# Shaping a minibinder against a dioxygenase ferredoxin

The target was the bifunctional 3-phenylpropionate/cinnamic acid dioxygenase ferredoxin subunit from a Deltaproteobacteria bacterium.

Target sequence: MLIKACRTDQLKPGEALRLNMTPPVAVYRLNDGYYATEDTCTHAQASLAAGDIDLEECTVECPYHASLFDIRTGHVLSLPASRPLKTYPVKVVDNEVFVEVS

Starting binder: GETEEERQERKRQKFIRLFRGDVAYIKKEGLSEEEALEAFERLKRHAGLFFDDPDEAARVHNELFREGMRILQ

Every structure and binding outcome described here came from computation, and none was measured.

## Helix 2 and the target's strands

The first variant made the swap L49→K in helix 2 of the starting binder, which had no reliable placement on the target and thus no contacts to assign to L49. Given this swap, the model expected improved binding, and the variant became the parent, the design on which further swaps were made.

K49 formed a salt bridge with target D70, hydrogen-bonded to the backbone of target E57, and lay against target T59 and L77. Lysine probably suited the site because its hydrocarbon stem could pack while its charged tip made bonds that leucine cannot.

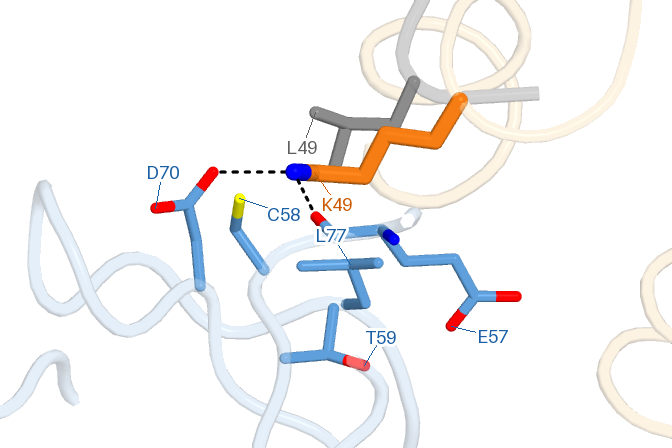
L49→K beside target E57, T59, D70 and L77, with the old side chain gray, the new one orange and target residues blue. These views use one predicted model apiece and draw its polar contacts as dashes; a bond that most other predictions lack is treated as absent in the text.

## The charged edges of helices 1 and 2

Next came R7→I, R10→M and R42→E. Binder R7 and R10 had formed salt bridges with target E56, while R42 had rested on target V76 and S82. The predicted outcome for engagement of the target was a large loss. No dependable complex emerged, plausibly because positive charge had been stripped from a binder facing an acidic loop.

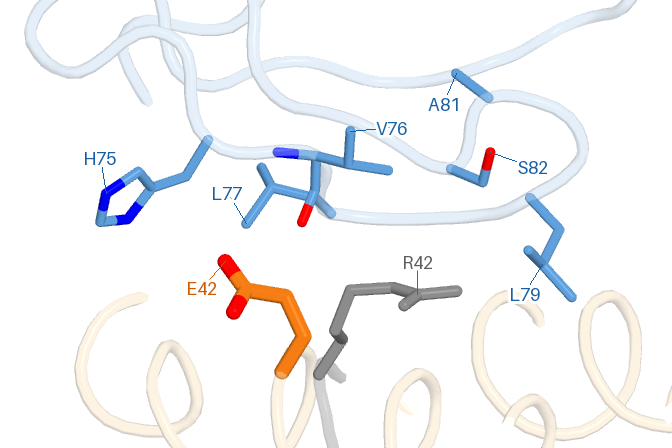
R42→E near target V76, L77 and S82.

D22→M was paired with R42→K. Binder D22 had touched target S78 and L79 and hydrogen-bonded to the L79 backbone; R42 had met target V76 and S82. For this pair, computed binding was far lower, and the binder's position became uncertain. Methionine cannot reproduce aspartate's hydrogen bonding, and lysine lacks arginine's flat guanidinium group, so either swap could have been responsible.

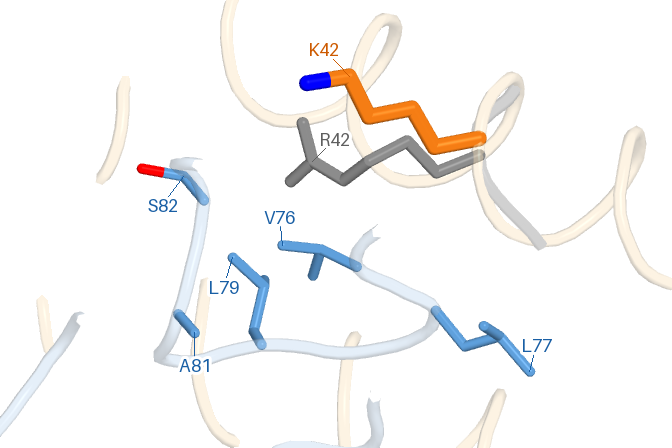
R42→K, laid onto the parent's pose, near target V76, L79 and S82.

A39→L, R42→Q and L43→I all fell in helix 2. A39 had sat against target L79, R42 had touched target V76 and S82, and L43 had grazed target L77. When these swaps went into the binder, predicted affinity fell sharply. There was no trustworthy pose to inspect, but crowding at the alanine site and loss of the arginine were both possible causes.

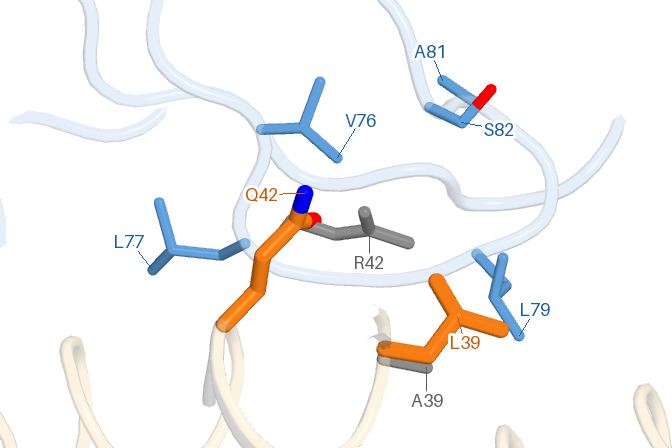
R42→Q and A39→L, laid onto the parent's pose, near target V76, L79 and S82.

Another variant combined K14→F, L31→S and R42→D. K14 had formed salt bridges with target D54 and E57, L31 had brushed target L79, and R42 had leaned on target V76 and S82. Judged against the parent, the combination conferred diminished binding in the model.

F14 packed against target E57, T59 and L68, S31 made no lasting contact, and D42 only skimmed target V76. Binder R7 and K11 lost their bridges to target E56, and L18 left target L68. Although R10 gained a bridge to target E57, binder E2 came close to the like-charged target E56. The new contacts apparently did not repay these costs.

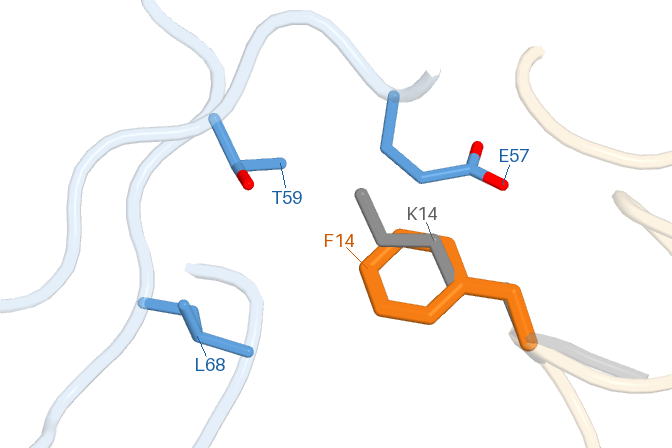
K14→F, with the parent laid onto the new pose, beside target E57, T59 and L68.

K11→E changed a helix 1 lysine that had packed against target E56 and formed a salt bridge with it. Given this charge reversal, the model expected greatly diminished binding. It found no convincing arrangement, most likely because the glutamate was repelled by the target's acidic loop.

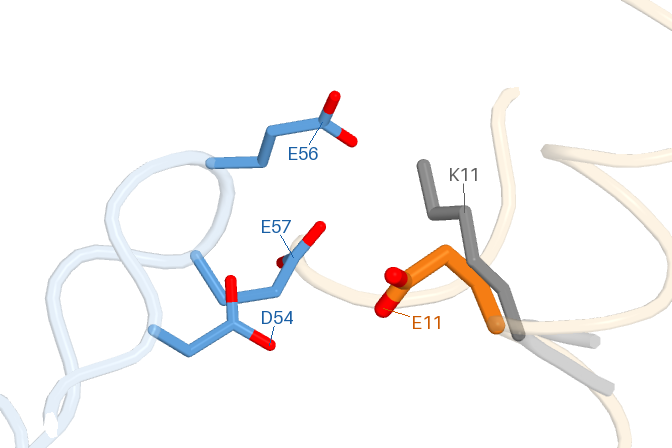
K11→E near target D54, E56 and E57.

## Around target L68, L77 and L79

R7→K, L43→F and H46→M were tried together. R7 had paired with target E56, while H46 and, more faintly, L43 had touched target L77. The computed outcome for engagement was a severe loss. With no settled pose, contacts could not explain the result or single out a swap.

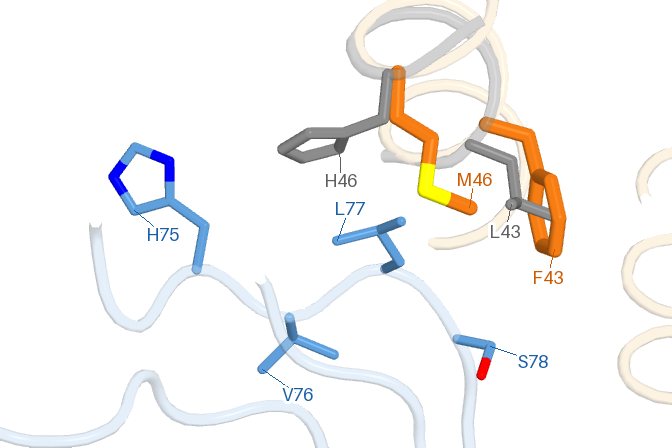
H46→M and L43→F, laid onto the parent's pose, near target H75, L77 and S78.

R7→N, D22→N and I26→F lay along helix 1. R7 had bridged to target E56, D22 had bonded to the backbone of target L79, and I26 had packed against that leucine. For these swaps, predicted binding was much lower, and the binder could not be placed reliably. A lost salt bridge, a weaker hydrogen bond from neutral asparagine, or phenylalanine's bulk might each have contributed.

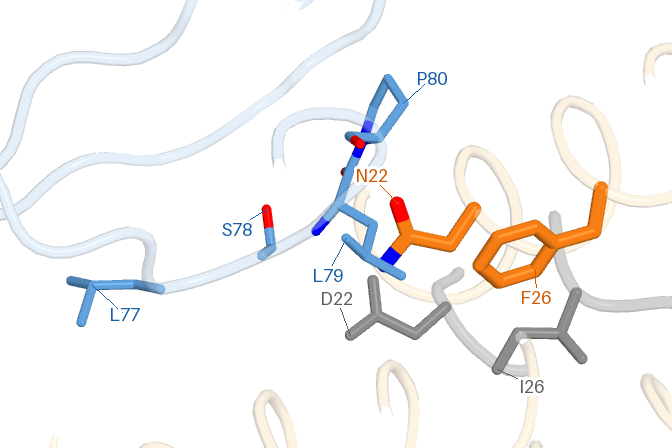
D22→N and I26→F beside target S78, L79 and P80.

L18→S altered a helix 1 residue that had rested on target L68. With serine in the binder, modelled affinity dropped steeply. No clear pose remained, suggesting that this hydrophobic contact was an anchor that a small polar side chain could not supply.

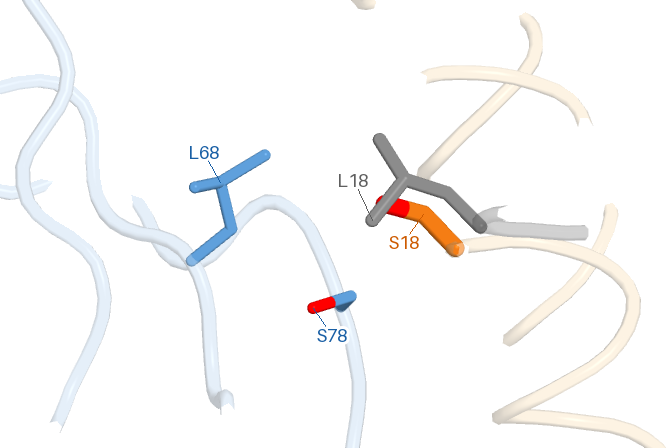
L18→S near target L68 and S78.

The parent still carried only L49→K when F50→W was tried. F50, in helix 2, had contacted target E57 and L77. Judged against that parent, the swap conferred improved predicted binding and was kept. W50 no longer packed against target L77, but stayed on E57 and hydrogen-bonded to it. The indole NH, a donor that phenylalanine lacks, probably explained the gain.

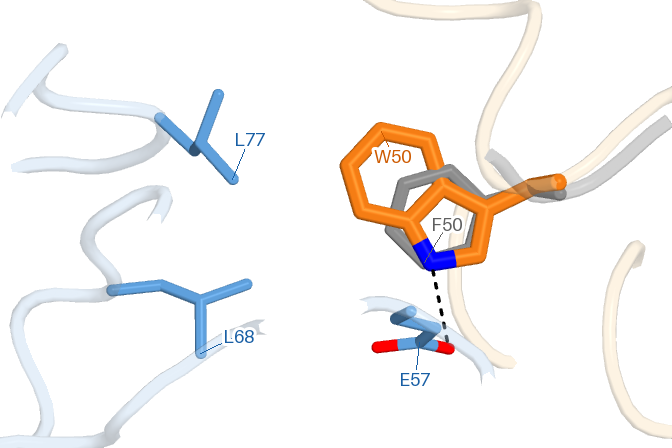
F50→W beside target E57, L68 and L77.

## The rim of the interface

K11→R came with Y25→W. K11 had bridged to target E56, and Y25 had covered target L79 and P80. Given both swaps, the model expected better binding, and both passed into the parent.

W25 kept the tyrosine's contacts and also reached target H65, whereas R11 merely brushed target E57. Binder R10 gained a salt bridge to E57, while R7 and K14 lost theirs to target E56 and E57, respectively. The larger ring may have helped, but its effect could not be separated from this reshuffling of charges.

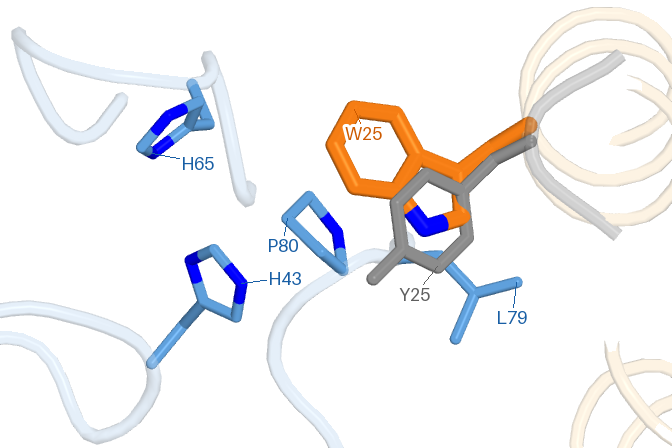
Y25→W near target H65, L79 and P80.

R11→I, K14→R and R42→Y followed. In this parent, R11 and K14 had lightly touched target E57 and L68, respectively, and R42 had rested on target S82. The predicted outcome was a large loss of engagement. No credible complex was available to explain it, though this was another failed combination that replaced R42.

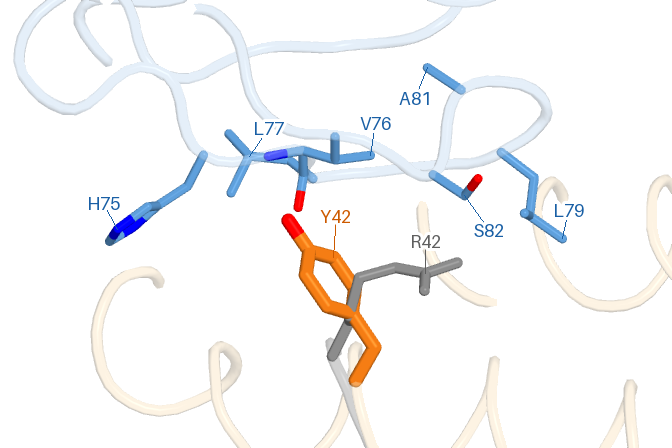
R42→Y, laid onto the parent's pose, near target V76, A81 and S82.

The next variant carried L31→M, H46→Y and P54→E. L31, in a binder loop, had grazed target L79; H46 had packed against target H75 and L77, hydrogen-bonding to H75; and P54, in helix 3, had no stable target contact. For this set, computed binding was higher, and it became the parent.

M31 now packed against target L79, Y46 kept the histidine's packing without its hydrogen bond, and binder E54 had no steady partner on the target. Fuller coverage of the target's leucines was a reasonable explanation, though no swap was isolated.

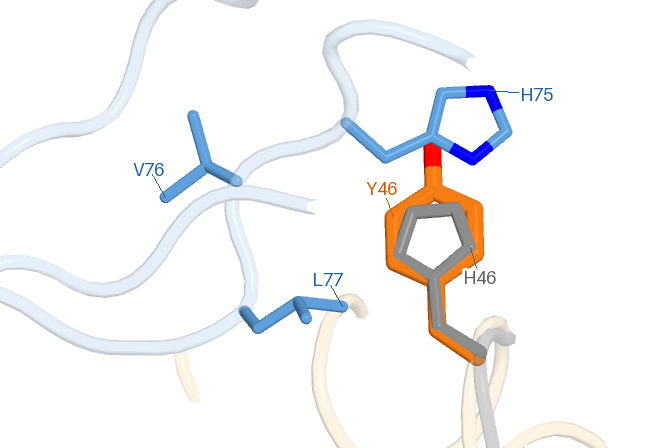
H46→Y beside target H75, V76 and L77.

## Along the target loop from H75 to S82

E41→D, L43→Y and K44→E clustered in helix 2. L43 had just reached target L77, and the other two had made no persistent target contact. When these swaps went in, predicted affinity fell.

Y43 hydrogen-bonded to the backbone of target L77, but binder R10 lost its bridge to target E57. The cost may have come from added negative charge at binder position 44 or from aspartate's poorer fit in a helix.

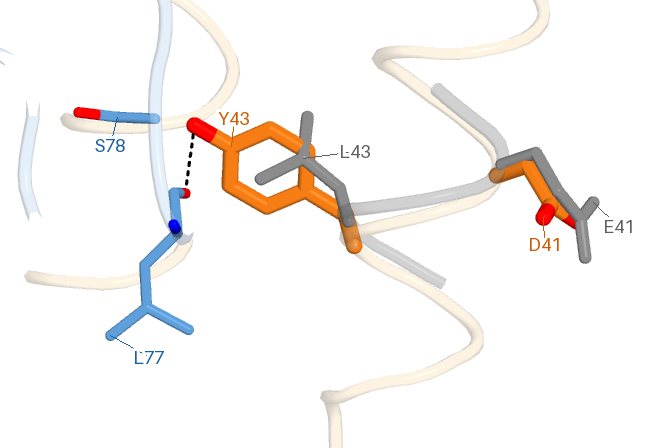
L43→Y and E41→D with target L77 and S78.

R42→F, made alone, replaced the arginine lying against target S82. Judged against the parent, it conferred greatly diminished binding in the model.

F42 nevertheless touched target V76, S82, R83 and P84, binder R11 bridged to target E57, and L43 met target S78. Meanwhile, M31 lost its packing against target L79, and Y46 against target L77. The ring may have shifted the binder, trading central hydrophobic contacts for less useful ones.

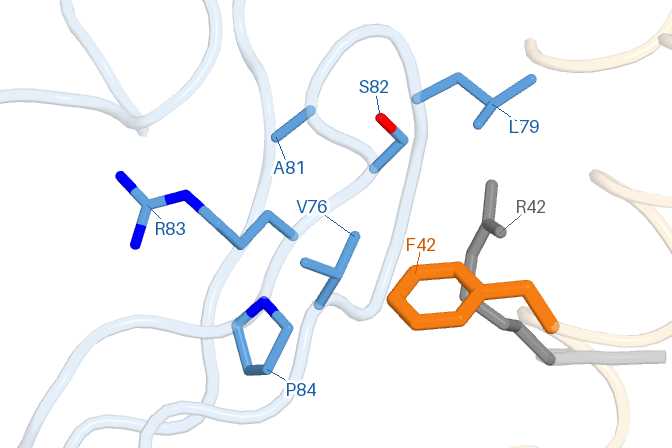
R42→F beside target V76, S82, R83 and P84.

W25→Y, L43→Y and H61→Y were then combined. W25 had touched target H65, L79 and P80, L43 had skimmed target L77, and H61, in helix 3, had no regular target contact. Given these swaps, the model expected improved binding, and all were kept.

The restored Y25 held target L79 and P80 without H65, Y43 again bonded to the target L77 backbone, and Y61 made no lasting contact. Binder K49 also gained packing against target D70. The backbone bond may have helped, but L43→Y had now appeared in both a gain and a loss, so its own contribution remained uncertain.

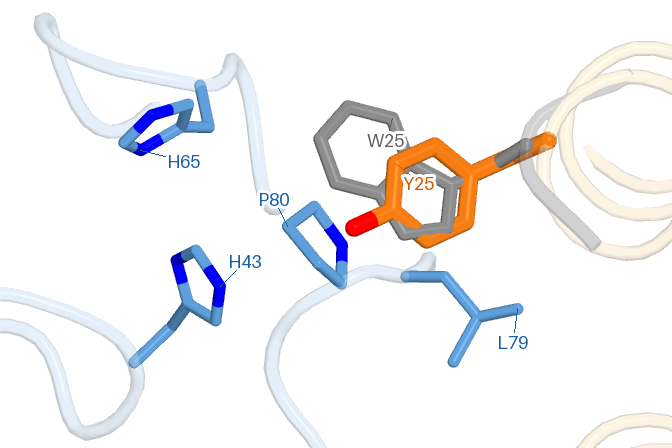
W25→Y near target H65, L79 and P80.

## The whole interface

That variant was the best overall, with a confidently modelled interface and predicted binding far better than the starting binder's. It carried K11→R, L31→M, L43→Y, H46→Y, L49→K, F50→W, P54→E and H61→Y.

Final binder: GETEEERQERRRQKFIRLFRGDVAYIKKEGMSEEEALEAFERYKRYAGKWFDDEDEAARVYNELFREGMRILQ

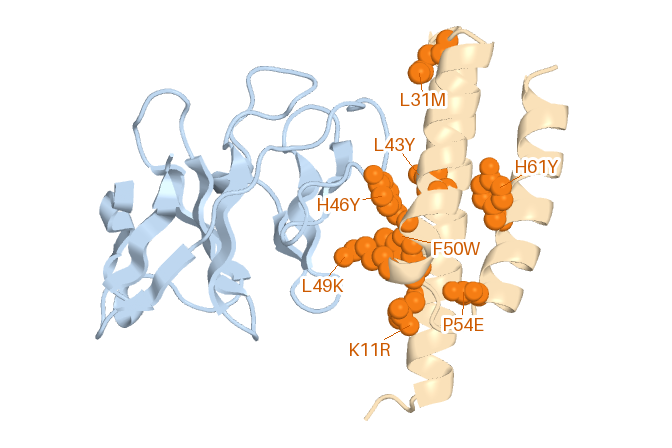
The final complex, with the target pale blue, the binder pale orange and side chains that differ from the start as orange spheres.

Against the target's acidic residues, the predictions favored lysine at binder position 49 for target D70 and tryptophan at 50 for target E57, the only gains shown by lone swaps. They also favored keeping the nearby stretch of helix 1 positive, including K14.

Against the target's leucines, they favored hydrophobic cover: binder L18 on target L68, Y46 on target L77, and Y25, I26, M31 and a small A39 around target L79. Binder D22 and Y43 added hydrogen bonds to the target's backbone. Apart from L18, these positions were tested only in combinations.

The predictions disfavored an acid at binder position 11, a small polar residue at 18, and every variant that replaced R42, even one whose new side chain touched more of the target.